# Binding a sheet face and loop of a MaoC/PaaZ domain

The site on this MaoC/PaaZ C-terminal domain-containing protein from Rhodoferax sp. mixes small nonpolar patches with long charged side chains, spread over strands and loops. A helical minibinder, here 63 residues long, has to cover the nonpolar surface without leaving those charges poorly accommodated. All structures and binding effects described here are computed predictions, not experimental findings.

Target sequence: MMAKTTPALSLFVTERPEDLLGQIVGQSPWFRVDQERIDNFARNTNDWDHMHVDPEWCQQNSPFGKPIAFGFQTLSMLTYLLNEAIPRPDNQAYALNYGFDRVRLISPVMVDSEIRATFVLKDVARKNDKTTLNTLTTTVEVKDQVKPALIADWLIMMVRK

Starting binder: MTKSEEEFLRRMLREDAPEDIEMLREMYDPDADDESFREFLTRYAERAGPYFRLWYEVLIEAL

Predicted starting complex, target first:
Amino acid sequence: MMAKTTPALSLFVTERPEDLLGQIVGQSPWFRVDQERIDNFARNTNDWDHMHVDPEWCQQNSPFGKPIAFGFQTLSMLTYLLNEAIPRPDNQAYALNYGFDRVRLISPVMVDSEIRATFVLKDVARKNDKTTLNTLTTTVEVKDQVKPALIADWLIMMVRK
Amino acid sequence: MTKSEEEFLRRMLREDAPEDIEMLREMYDPDADDESFREFLTRYAERAGPYFRLWYEVLIEAL
């Protein structure tokens, strides 16, 4: 069952984001992480560790028996997962990935696993009439796995037109 | 998920629960009381898939 988002107005459209504090403001659909994506991340970061890119090596030597995604790869997926979870408003000029207060990489994402993110509005600070700094507590769930892949407090600067 | 699998997973999760609770309190609000923290965990559990929900349920039990 698809998780429900906030009511008719999304976090980034509402004039009263404070009313959403502490609530789940979005949940993405499931996304499958296949070997091609893992290999592309290895290429882009020049990290070719067998744990990620060598299925035969993993079958013989890894405690997981198959390749796993990079922890930073899962973190890098958050912008896409957020956009799938929370509609972008027509009046958004841009959004800036401002950073994280903390990130914990908790459990592996094995190849061909499905992940999804759930976002809770932890804080919102209005910087001016057009700009808010939003802190989203972000949890990435792996389908059929009891512990999440990551938990983070993600800071996003939203700038309106 | 079978009953036997669920019992095994809950046992494993209880072993880790003190450390997991400590981590999540730091992320949520280290000054929050147990009732507020329990409400936080409950909210996430409502949106979790069946395996992931076990994690939150075990943590709530361990408070």

At the start, binder helix 1 runs from target V146 and K147 to R102 and R104. Helix 2 covers target I24, T118 and V120, and helix 3 lies against the D144 to P148 loop. Changes always refer to the binder. Each mutant is built on and compared with the reference, the best design so far.

## 1. Positions 13, 44 and 47

Changing L to N at position 13, Y to K at 44 and R to K at 47 likely disfavors complex formation strongly. The mutant cannot be placed reliably on the target. Binder L13 covers target V146 and K147 in the reference, and Y44 covers T118 and V120, so polar replacements plausibly spoil two nonpolar contacts at once.

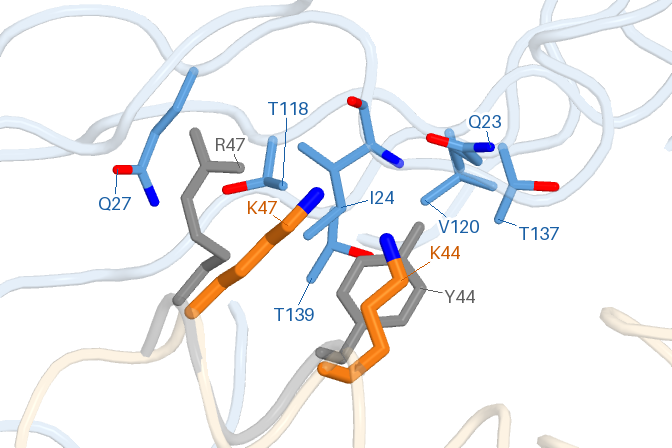
Y44K and R47K, laid onto the reference pose near target I24, Q27, T118 and V120, with old side chains gray, new ones orange and target residues blue. In every panel, a dashed line is a polar contact in that particular model; the text counts only contacts that most of the models share.

## 2. Positions 43, 44 and 52

With R to Y at position 43, Y to W at 44 and F to L at 52, predicted association is on par with the reference. Binder W44 spreads onto target T139, and Y43 adds a hydrogen bond to the I24 backbone, while the smaller L52 gives up T139 and K147. Gains and losses may cancel.

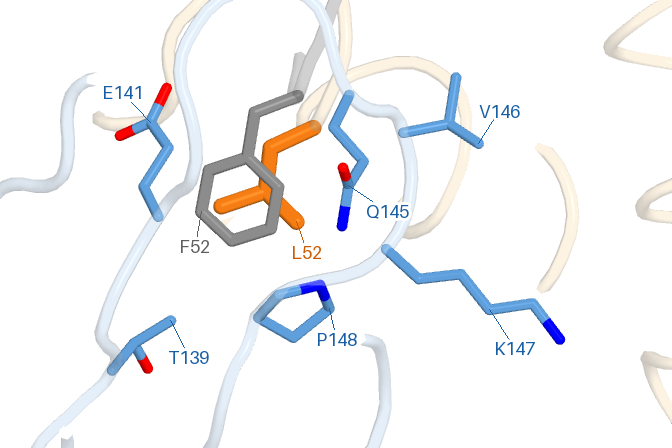
F52L beside target T139, E141, K147 and P148.

## 3. Positions 27, 44 and 51

In the mutant with M to E at position 27, Y to S at 44 and Y to I at 51, modelled recognition is much poorer. No dependable pose emerges. Binder E27 would put a charge where methionine meets target I151 and A152, and S44 is probably too short to cover T118 and V120.

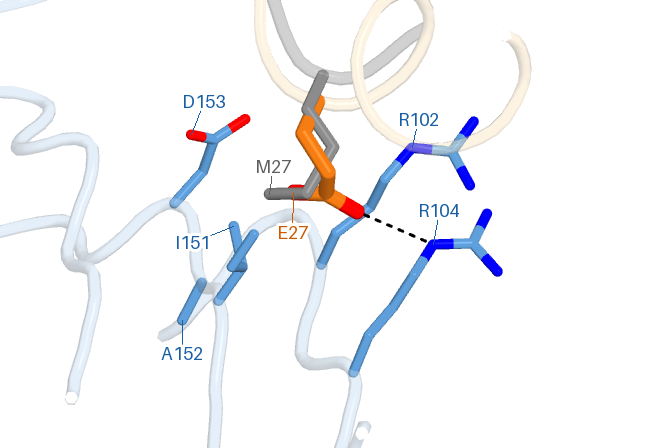
M27E near target R102, I151 and A152.

## 4. Positions 4, 43 and 44

As a result of S to A at position 4, R to Q at 43 and Y to M at 44, much predicted affinity is gained. This mutant becomes the reference. Binder M44 lies against target I24, T118 and T139, trading away tyrosine's V120 contact and backbone hydrogen bond. A flexible nonpolar chain may fit here better, though Q43 also adds a hydrogen bond to the target I24 backbone. Binder A4 makes no lasting contact.

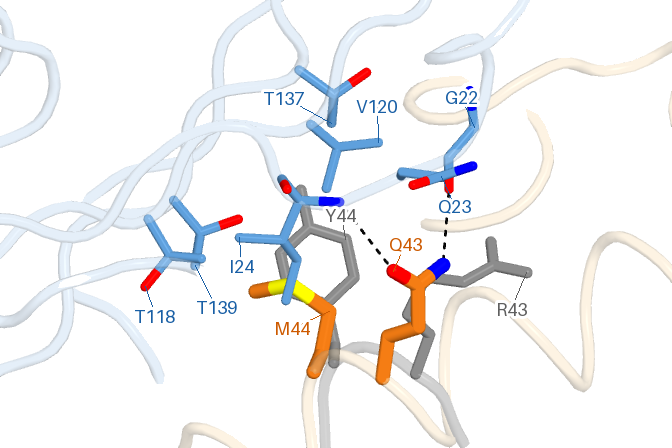
Y44M and R43Q beside target G22, I24, T118 and T139.

## 5. Positions 9, 26 and 47

In this model, L to M at position 9, E to R at 26 and R to E at 47 appear to leave the binder worse at binding. Binder R26 replaces a salt bridge to target R104 with likely repulsion. Binder M9 only grazes target V146, and E47 loses some contact with Q27.

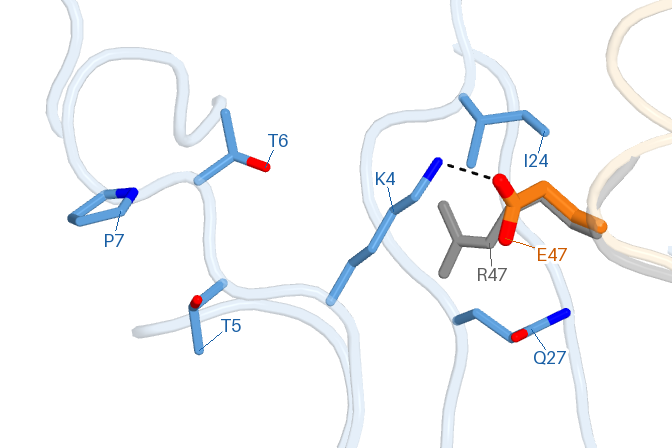
R47E near target I24 and Q27.

## 6. Positions 27, 44 and 51

For M to Y at position 27, M to Y at 44 and Y to H at 51, computed affinity holds steady. Binder Y27 extends to target T137 and D153, but Y44 loses I24 and T139, and H51 loses V146. A useful ring at 27 could be masked by those losses.

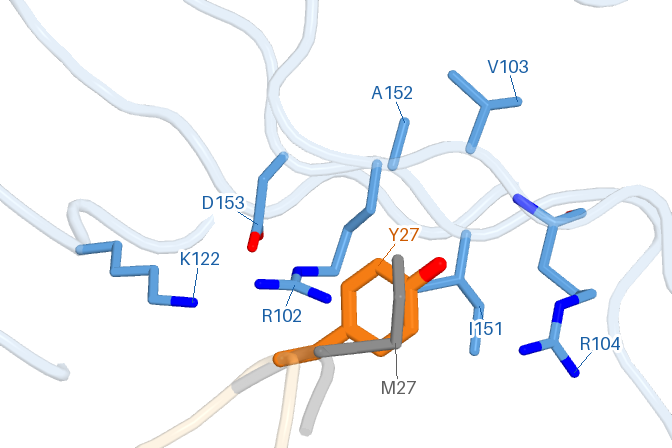
M27Y among target R102, R104, I151 and D153.

## 7. Positions 28, 51 and 52

Changing Y to S at position 28, Y to K at 51 and F to Y at 52 likely disfavors complex formation. Binder K51 keeps only target D144 of the three loop residues that tyrosine covers, and Y52 loses T139. Binder S28 retains the backbone hydrogen bond to target K122, so reduced coverage by helix 3 is the likelier cause.

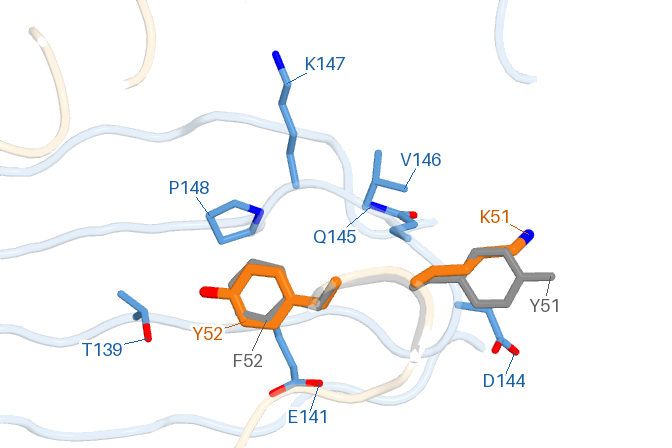
F52Y and Y51K along target E141 and the D144 to P148 loop.

## 8. Positions 20, 47 and 48

With D to W at position 20, R to K at 47 and A to G at 48, predicted association is strongly disfavored relative to the reference. Binder W20 touches target I106 but forfeits the salt bridge to K147, and binder L9 and L13 lose contacts on that same loop. K47 keeps most of arginine's contacts, while glycine may loosen the end of helix 2.

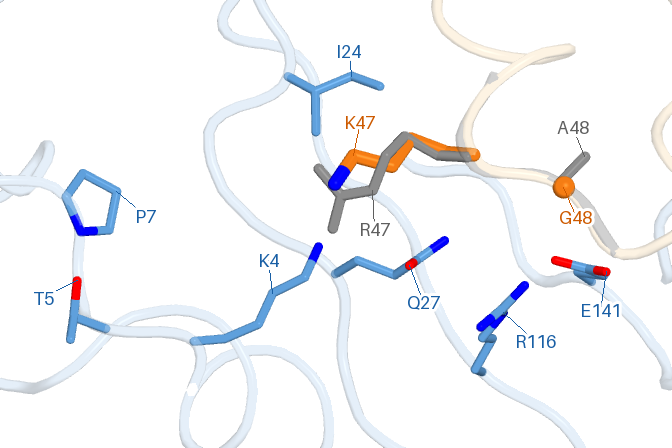
R47K and A48G near target I24, Q27, R116 and E141.

## 9. Positions 40, 47 and 52

In the mutant with F to Y at position 40, R to A at 47 and F to L at 52, modelled recognition is better. It becomes the reference. The contacts do not explain the gain, since all three positions touch less of the target. Binder A47 still hydrogen bonds to target Q27 and R116 through its backbone, which needs no long side chain.

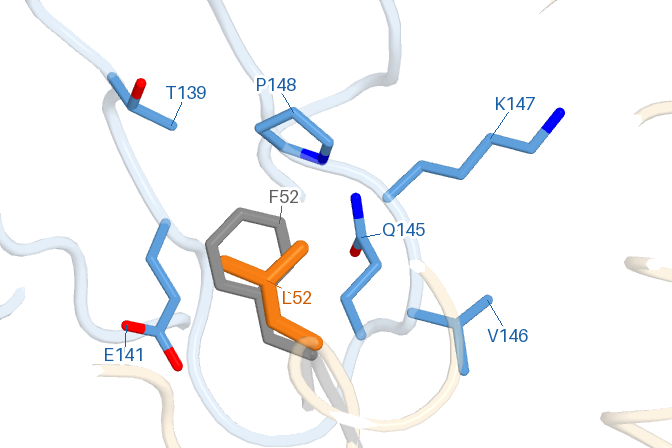
F52L beside target E141, K147 and P148.

## 10. Positions 9, 26 and 51

As a result of L to I at position 9, E to H at 26 and Y to D at 51, predicted affinity is lost. Binder I9 keeps target V146, and H26 gains contact with R102. Binder D51 brings a negative charge close to target D144, which may outweigh its new hydrogen bond to that residue's backbone.

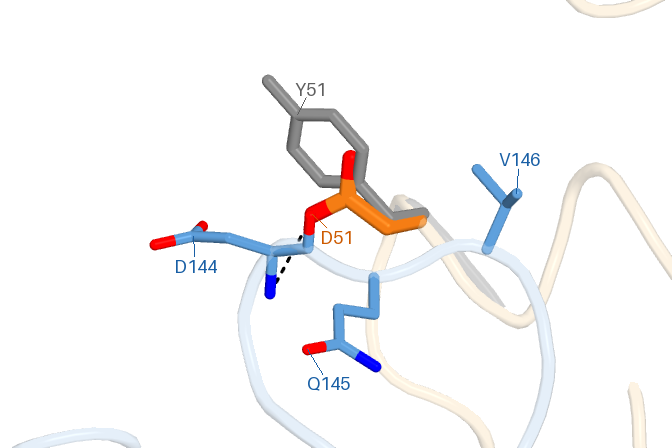
Y51D against target D144, Q145 and V146.

## 11. Positions 27, 28 and 43

In this model, M to I at position 27, Y to H at 28 and Q to M at 43 appear to leave binding no better or worse. Binder I27 covers less sheet but holds target R102 and I151, and H28 loses a hydrogen bond to K122. Binder M43 swaps hydrogen bonds for contact with target Q23, I24 and V120, perhaps compensating.

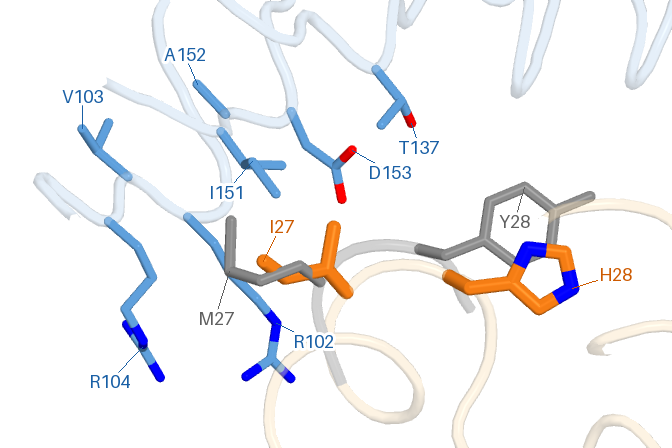
M27I and Y28H near target R102, T137 and I151.

## 12. Positions 44, 51 and 54

For M to T at position 44, Y to H at 51 and L to F at 54, computed affinity declines sharply. Binder H51 keeps all three loop contacts, and position 54 is peripheral. The main suspect is T44, which abandons target I24 and T118 and scarcely reaches T139.

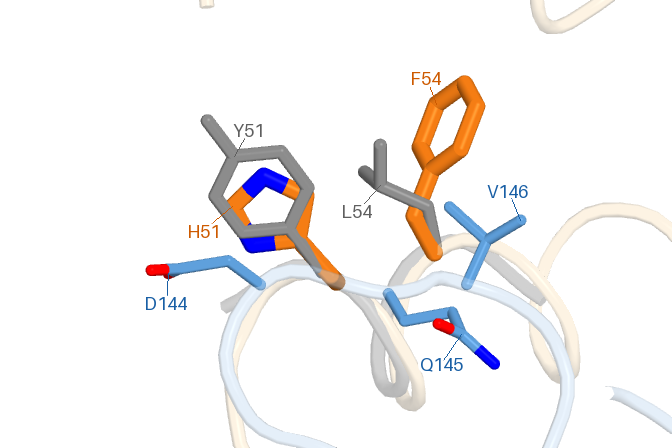
Y51H and L54F near target D144, Q145 and V146.

## 13. Positions 5, 27 and 46

Changing E to K at position 5, M to I at 27 and E to D at 46 likely leaves complex formation unaffected. Positions 5 and 46 lie off the interface. Binder I27 retains target R102, R104, I151 and A152, suggesting that isoleucine can stand in for methionine.

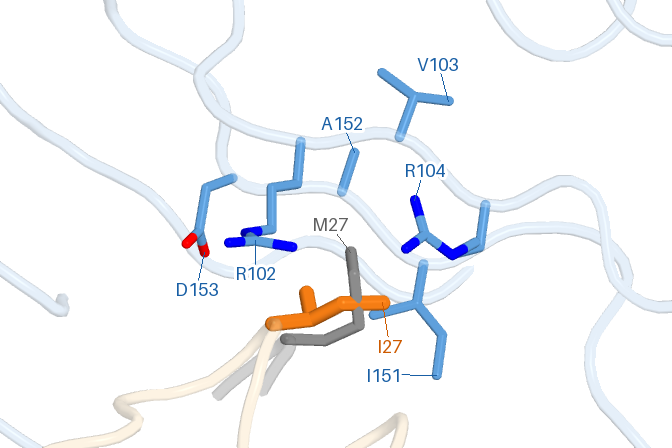
M27I beside target R102, R104, I151 and A152.

## 14. Positions 27, 39 and 43

With M to F at position 27, E to A at 39 and Q to M at 43, predicted association is favored over the reference. All three changes carry forward. Binder F27 adds target T137 and D153 to the R102, R104, I151 and A152 patch, a broad surface that plausibly suits a flat ring. Binder M43 lies against target Q23 and I24 and may contribute too, while A39 has no persistent contact.

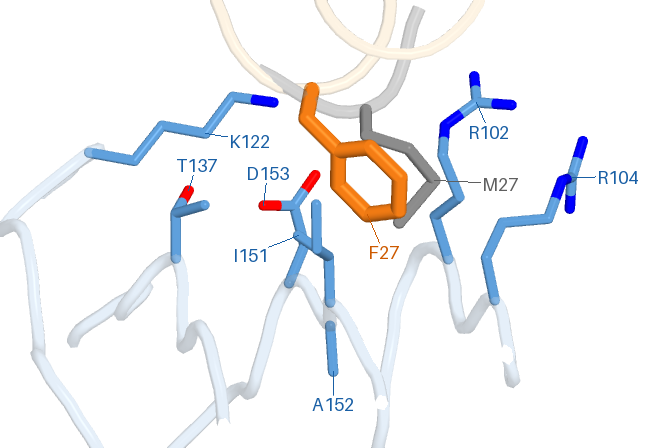
M27F among target R102, R104, T137, I151 and D153.

## 15. Positions 23, 27 and 28

In the mutant with M to F at position 23, F to S at 27 and Y to E at 28, modelled recognition is poorer. Binder S27 hydrogen bonds to target D153 but vacates the ring's patch. Binder F23 shifts from target I106 toward R102 and I151, apparently without making up the loss. E28 remains marginal.

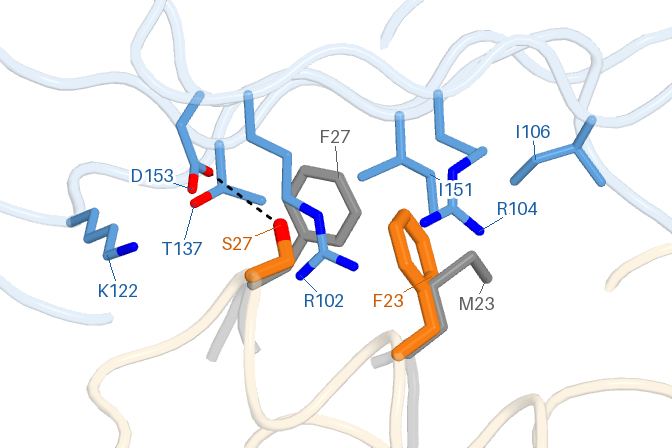
F27S and M23F near target R102, R104, I151 and D153.

## 16. Positions 23, 26 and 27

As a result of M to T at position 23, E to Q at 26 and F to M at 27, predicted affinity is lost. Binder T23 falls short of target I106, neutral Q26 loses the salt bridge to R102, and M27 no longer reaches T137 or D153. Any of these could matter.

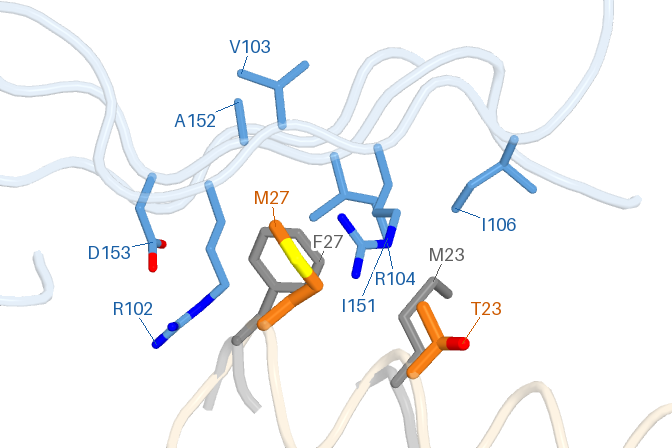
F27M and M23T near target R102, R104, I106 and I151.

## What the predictions favor

Mutant 14 is the best overall, with a confidently modelled interface and far better predicted binding than the start. Its changed residues are A4, F27, A39, Y40, M43, M44, A47 and L52.

Final binder: MTKAEEEFLRRMLREDAPEDIEMLREFYDPDADDESFRAYLTMMAEAAGPYLRLWYEVLIEAL

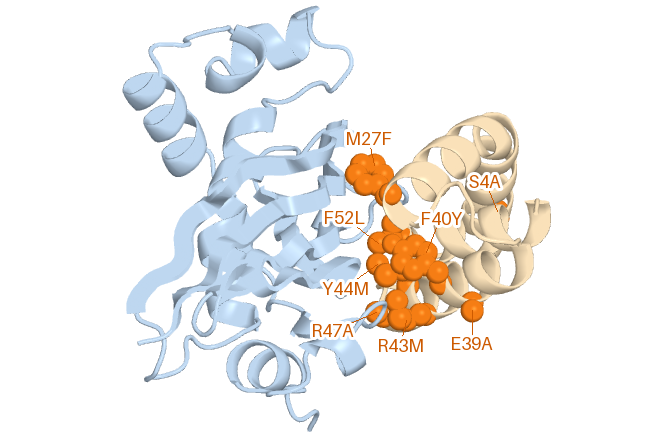
The final complex, with the target pale blue, the binder pale orange and side chains that differ from the start as orange spheres.

Because changes come in threes, each preference is an inference. The predictions favor sizeable nonpolar side chains at two binder positions: phenylalanine at 27, over target I151 and its neighbors, and methionine at 44, against I24 and T118. Aromatics appear tolerable at 44, but every mutant introducing a small polar or charged residue at either position fares worse.

Around the target's D144 to P148 loop, the favored binder keeps L9, L13, Y51, L52 and W55 for coverage, with D16 and D20 pairing with target K147. Binder M23 covers target R104 and I106, acidic E26 faces R102, and alanine suffices at 47. The predictions argue against removing the acid at 20 or 26, and against placing like charges near target R104 or D144.